The target is a bacterial IS200/IS605 family transposase.

Target sequence: MPKTLNQVWVHAVWSTKDRLPLLKRYFRGELNIYIKENSLEWGIQVDVVNGMQDHLHVLFKLPTTVSVADAIKQMKGASSRWVNENYYPTGKFEWQQGYGVFSVGRNEINRVRNYIYNQEYHHQNRSFQDEIKQFDIRRM

Starting minibinder sequence: MFTELYELAEKFRTDDYDVDVAVMNKNDSGNGEGITATIRITNKATGKSVIKSGSLPEMAASAEDFLEDFVAQ

Every structure here is computed rather than measured, as is every verdict on whether a mutation strengthens, weakens or maintains binding.

## Round 1: D28Y

Asp28, in a binder loop, forms a salt bridge with the target's Lys76, rests against Gln97 and hydrogen-bonds to the backbone of Gly98. What happens when D28Y puts an aromatic ring there?

Result: The mutation is predicted to destabilize the complex, so the starting design remains the baseline. The variant cannot be placed reliably on the target, but losing the negative charge and adding bulk are both plausible costs.

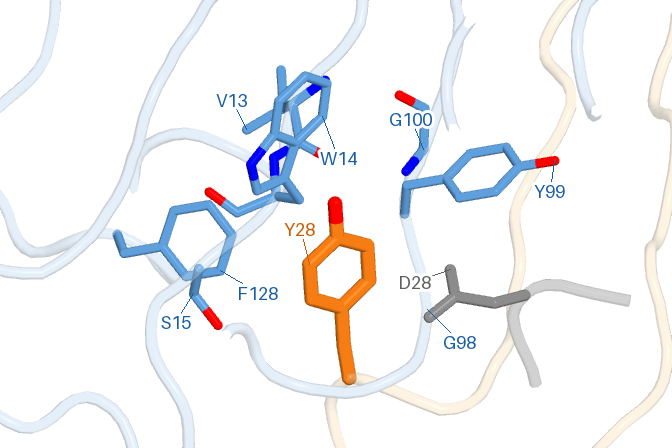
D28Y laid onto the earlier design's pose near target Gly98, Tyr99 and Gly100, with the old side chain gray, the new one orange and target residues blue. In every panel, a dashed line is a polar contact in that particular model; some don't hold up in repeat predictions, and the text doesn't count them.

## Round 2: R40E

On the binder's second strand, Arg40 leans on target Ile137 and sits close to another positive residue, target Arg139. What does reversing its charge with R40E do?

Result: Predicted stability is about the same, and the baseline stands. Glu40 only grazes target Arg138, while binder Ala22 loses contact with target Ile137. Any relief from repulsion may be offset by poorer packing.

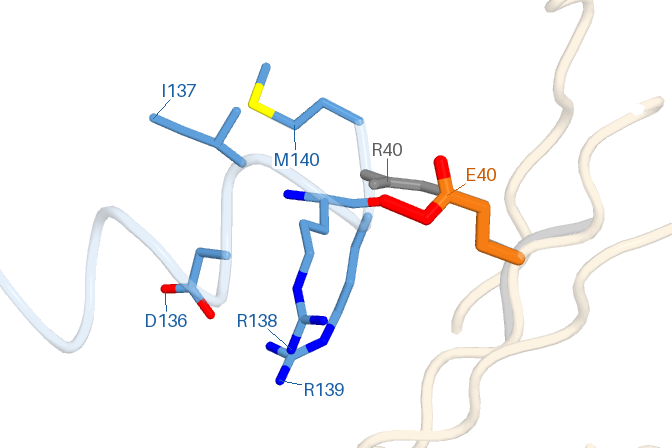
R40E beside target Ile137, Arg138 and Arg139.

## Round 3: R13E

The binder's loop residue Arg13 donates a hydrogen bond to target Ser103. How does the same charge reversal, R13E, fare here?

Result: This swap is predicted to destabilize the complex and is dropped. No dependable placement emerges for the variant. One possibility is that extra negative charge is unwelcome in a region where binder Asp20 already lies near target Glu108.

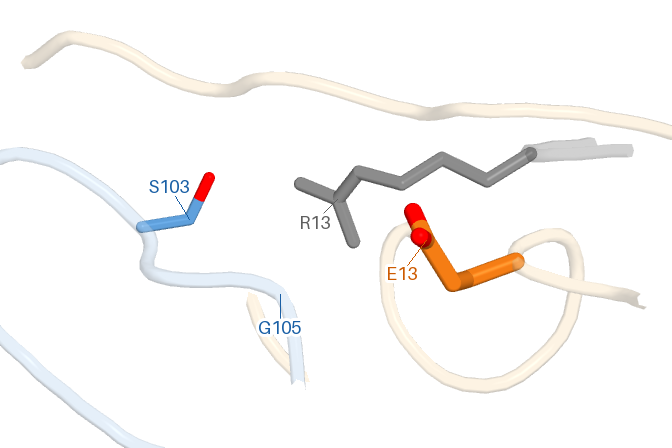
R13E with target Ser103 and Gly105.

## Round 4: R40M

Methionine is long and flexible like arginine, but uncharged. What if R40M replaces the binder arginine that lies against target Ile137 and near Arg139?

Result: The complex is predicted to be about as stable as before, so Arg40 stays. Met40 settles against target Phe135 instead, apparently trading one hydrophobic contact for another of similar worth.

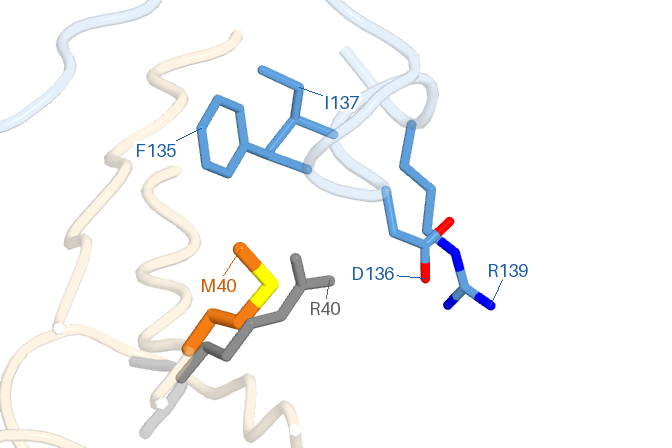
R40M near target Phe135, Ile137 and Arg139.

## Round 5: K26A

Lys26, in a binder loop, makes only glancing contact with target Gln97 and Gly98. Does trimming it with K26A matter?

Result: No real change in stability is predicted, and the mutation is not kept. Ala26 brushes the same residues, which suggests that the long lysine side chain adds little to the interface.

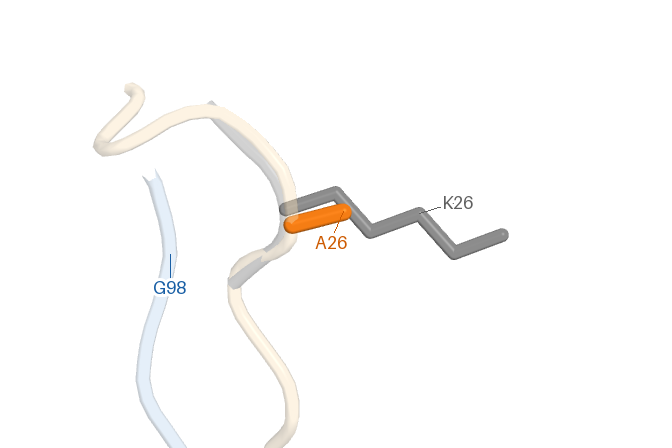
K26A next to target Gly98.

## Round 6: N27M

The next binder residue, Asn27, also just skims target Gln97 and Gly98. How does the loop take the longer, nonpolar side chain of N27M?

Result: Methionine is predicted to destabilize the complex, so Asn27 remains. The variant's position on the target is uncertain, and the light original contacts don't explain the loss. Perhaps the loop's shape favors a compact, polar residue.

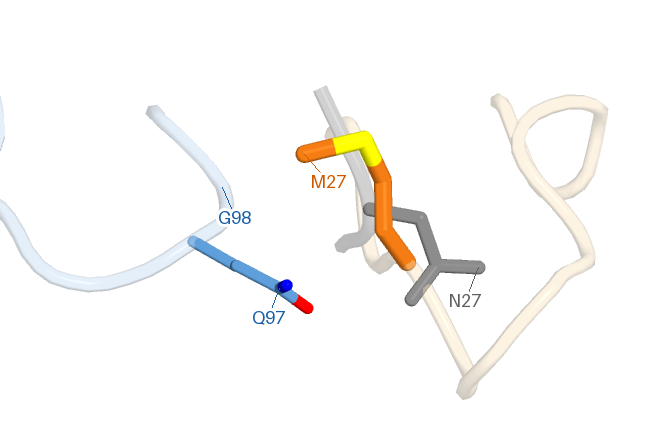
N27M alongside target Gln97 and Gly98.

## Round 7: E10Y

From the binder's first helix, Glu10 lightly touches target Val104, Gly105 and Arg106. What comes of giving it a broad ring with E10Y?

Result: The prediction is a destabilized complex, and the baseline is unchanged. With no trustworthy arrangement to inspect, the cause is open: the ring may fit poorly, or glutamate may offer a loose attraction to target Arg106.

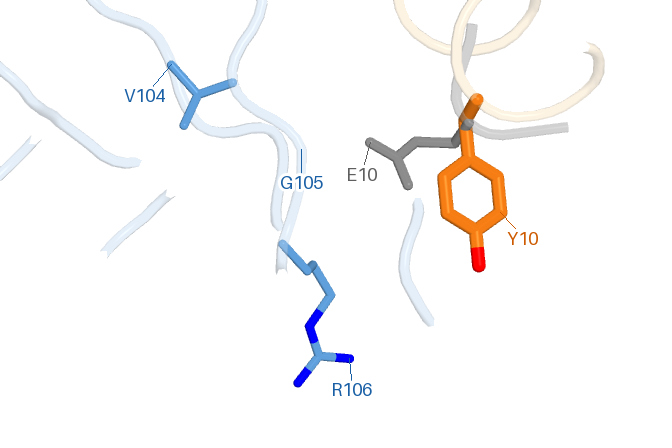
E10Y with target Val104, Gly105 and Arg106.

## Round 8: T36I

Thr36, on the binder's second strand, has no consistent contact with the target. T36I keeps the branched shape that strands like while making it more hydrophobic. Does the interface notice?

Result: Stability is predicted to hold roughly level, and Thr36 is retained. Ile36 only just reaches target Arg138 and Met140, probably burying too little surface to matter.

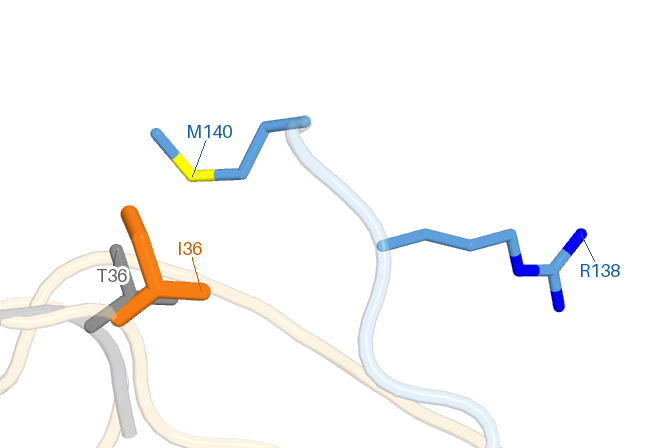
T36I near target Arg138 and Met140.

## Round 9: G30T

The binder's loop residue Gly30 has no side chain and only faint contact with target Ala69. What does adding a small, branched one through G30T do?

Result: G30T is predicted to stabilize the complex and joins the baseline. Thr30 lightly touches Ala69, Asp70 and Lys73 on a target helix. Such slight contacts may not be the whole explanation. Threonine also restricts the backbone more than glycine does, which could steady the loop.

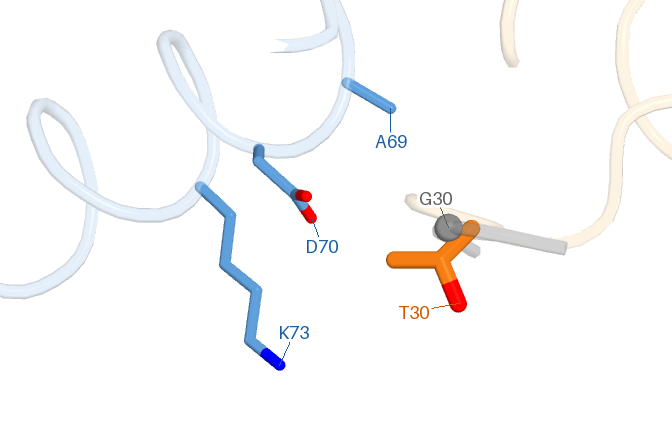
G30T facing target Ala69, Asp70 and Lys73.

## Round 10: Y6F

Tyr6, on the binder's first helix, hydrogen-bonds to the target backbone at Gln7, Trp9 and Val104, and lies against Val8, Trp9 and Ser103. What happens when Y6F removes its hydroxyl?

Result: The mutation is predicted to stabilize the complex greatly, and it is carried forward with G30T. Phe6 nestles among target Val10, Leu62, Val101, Phe102 and Ser103.

The helix's other contacts shift too. Binder Thr3 and Glu7 now meet target Leu62, while binder Phe2 gains target Ala69 and leaves Val8, Val10 and Ser103. A likely reading is that, with no hydroxyl needing polar partners, the ring can sit in a largely hydrophobic patch. Hydrogen bonds are not automatically a net gain, since forming them means giving up bonds to water.

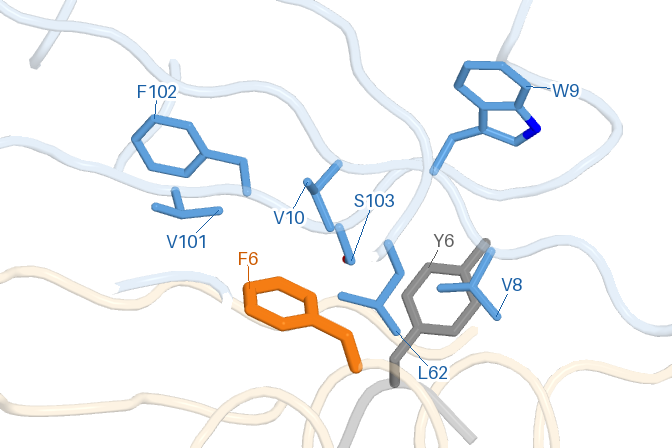
Y6F among target Val8, Trp9, Val10, Leu62, Val101, Phe102 and Ser103.

## Round 11: V21L

On the binder's first strand, the backbone of Val21 hydrogen-bonds to both the backbone and side chain of target Ser103. What is the effect of an extra carbon, through V21L?

Result: Leucine is predicted to destabilize the complex and is set aside. It keeps the hydrogen bonds and adds packing against target Ser103. However, binder Glu7 moves from target Leu62 to Val8, and binder Lys26 loses a backbone hydrogen bond to target Gly98. Leucine's different shape and weaker strand preference may disturb the wider fit.

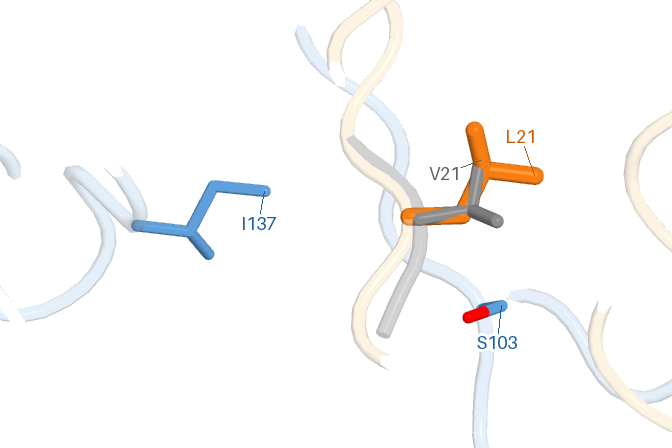
V21L with target Ser103 and Ile137.

## Round 12: R40F

In the current baseline, binder Arg40 rests on target Ile137 and Met140. How does R40F, which offers these nonpolar residues an aromatic neighbor, compare?

Result: R40F is predicted to destabilize the complex, so arginine stays. Phe40 finds no lasting target contact, and among other shifts, binder Asp20 comes away from target Ile137. Since glutamate and methionine are tolerated in earlier rounds, this position may need flexibility more than a particular charge.

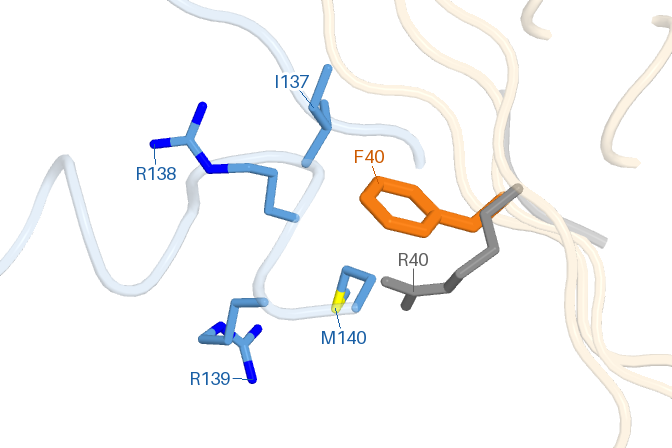
R40F beside the target stretch from Ile137 to Met140.

## Round 13: F2D

Phe2, at the start of the binder's first helix, lies against target Val68 and Ala69. What follows when F2D exchanges that ring for a short, acidic side chain?

Result: Aspartate is predicted to stabilize the complex, and the baseline now carries F2D, Y6F and G30T. Asp2 still touches target Val68 and hydrogen-bonds to the backbone of Val68 and Ala69. These residues begin a helix, where backbone NH groups lack their usual partners, so the carboxylate probably acts as a cap.

Elsewhere, binder Phe6, Asp28 and Thr30 gain packing against target Val68, Lys76 and Asp70, respectively, though the backbone bond between binder Lys26 and target Gly98 is lost.

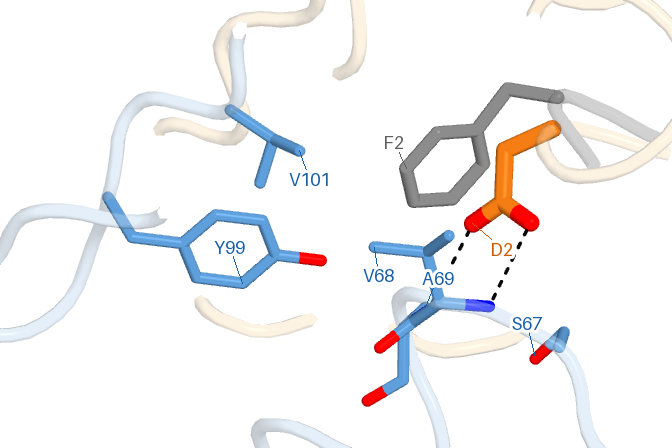
F2D near target Ser67, Val68 and Ala69.

## Round 14: N27T

Binder Asn27 still sits at the fringe of target Gln97 and Gly98. What does N27T, a swap between small polar residues, bring?

Result: The predicted effect on stability is negligible, and the baseline keeps Asn27. Thr27 makes the same faint contacts. Taken with N27M, this suggests that size and polarity matter more here than the amide itself.

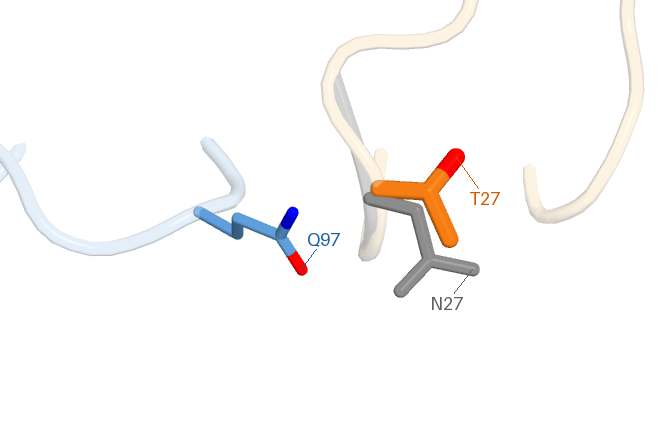
N27T next to target Gln97.

## Round 15: D2E

Binder Asp2 touches target Val68 and accepts hydrogen bonds from the backbone of Val68 and Ala69. D2E keeps the charge and extends its reach by one carbon. How does the complex respond?

Result: D2E is predicted to destabilize the complex severely and is rejected. Glu2 still contacts target Val68, but the hydrogen bonds disappear, and binder Asp28 and Thr30 lose packing along the same target helix. The carboxylate's exact position seems to count for more than its charge.

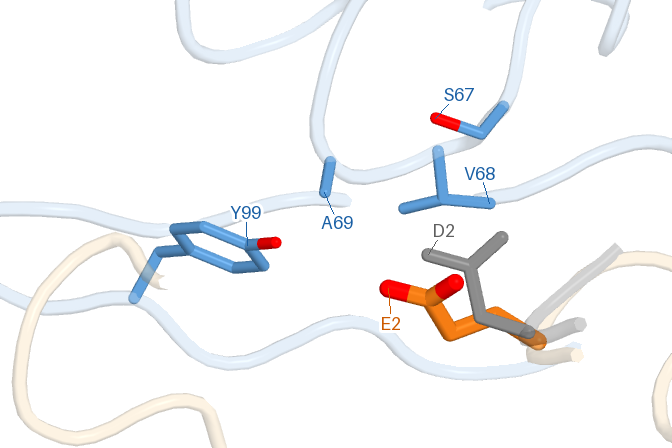
D2E with target Ser67, Val68, Ala69 and Tyr99.

## Round 16: D28Q

Binder Asp28 lies against target Lys76 and Gln97, forming a salt bridge with the lysine and a hydrogen bond to the Gly98 backbone. What if D28Q supplies a longer, neutral side chain that can also hydrogen-bond?

Result: A large destabilization is predicted, so Asp28 stays. Gln28 hydrogen-bonds to target Lys76 and Gly98 and packs against Lys76 and Tyr99, but the salt bridge is gone. Binder Thr30 also loses its packing against target Ala69, Asp70 and Lys73. The short, charged side chain may be what anchors this loop.

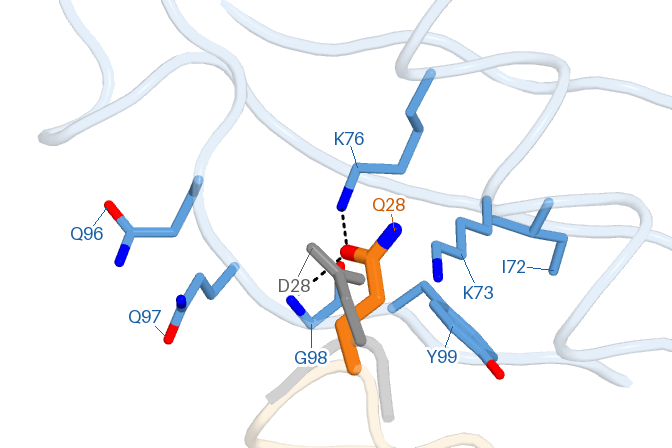
D28Q among target Lys73, Lys76, Gln97, Gly98 and Tyr99.

## Round 17: D28T

Threonine is neutral too, but closer to aspartate in size. How does D28T fare where binder Asp28 engages target Lys76, Gln97 and Gly98?

Result: It too is predicted to destabilize the complex sharply, and it is discarded. Thr28 merely brushes target Gln97, and binder Thr30 again loses its packing against the target helix. Small size alone appears insufficient, since every replacement tried for Asp28 removes the charge and fares worse.

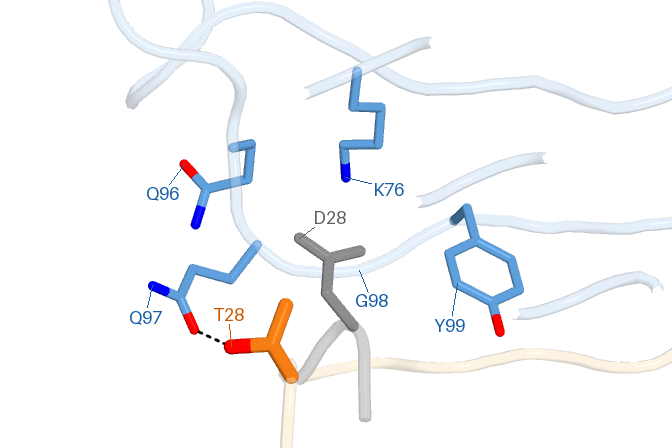
D28T near target Lys76, Gln97 and Gly98.

## Round 18: R13V

In this baseline, the binder's loop residue Arg13 rests against target Gly105. What does R13V, with its short, nonpolar side chain, change?

Result: The mutation is predicted to leave stability essentially unchanged and is not adopted. Val13 makes only marginal contact with target Arg106. Arginine seems dispensable, so the R13E penalty may reflect the added negative charge, although the baselines differ.

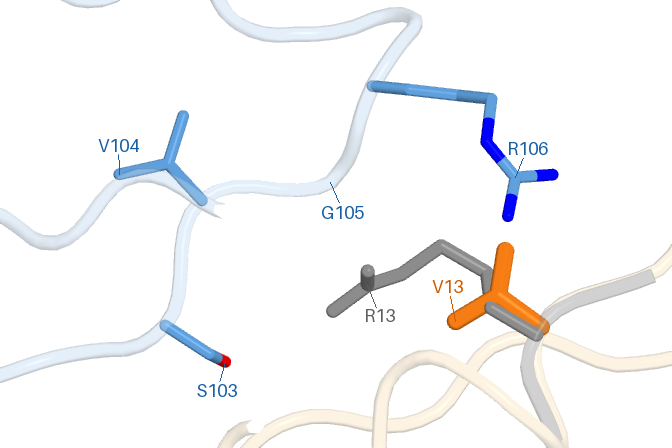
R13V beside target Ser103, Val104, Gly105 and Arg106.

## What the target wants from a binder

The top-ranked design combines F2D, Y6F and G30T. It is predicted to form a far more stable complex than the starting design, and its interface is modelled with confidence.

Final sequence: MDTELFELAEKFRTDDYDVDVAVMNKNDSTNGEGITATIRITNKATGKSVIKSGSLPEMAASAEDFLEDFVAQ

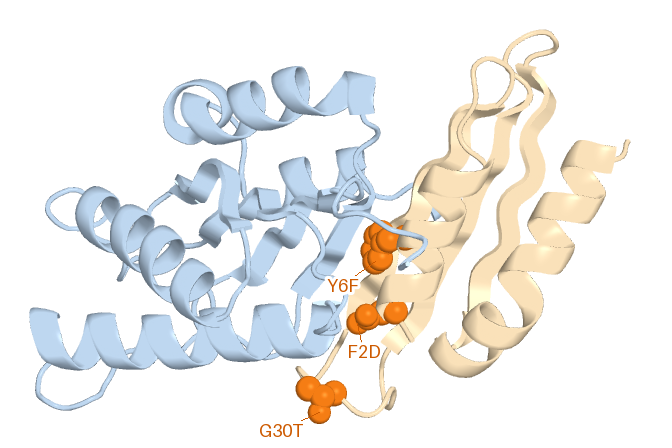
The whole final complex, with the target pale blue, the binder pale orange and the side chains from F2D, Y6F and G30T as orange spheres.

The predictions favor a binder that pairs a strand with the target's own: binder Val21, Val23 and Asn25 make backbone hydrogen bonds to target Ser103, Val101 and Tyr99, respectively. Valine is preferred to leucine at binder position 21.

On the binder's first helix, position 6 favors phenylalanine over tyrosine, filling the hydrophobic patch around target Val10, Leu62, Val68, Val101 and Phe102. Position 2 favors aspartate, whose length suits the backbone of target Val68 and Ala69. Glutamate is a poor substitute.

In the binder's loop, the predictions call for aspartate at position 28 to pair with target Lys76, and for threonine over glycine at 30, against target Ala69, Asp70 and Lys73.

Binder positions 13, 26, 27, 36 and 40 each tolerate some change, with no predicted gain. Even at these edges there are limits: the predictions argue against glutamate at 13, methionine at 27, and aromatic rings at 40 or at the helix position 10.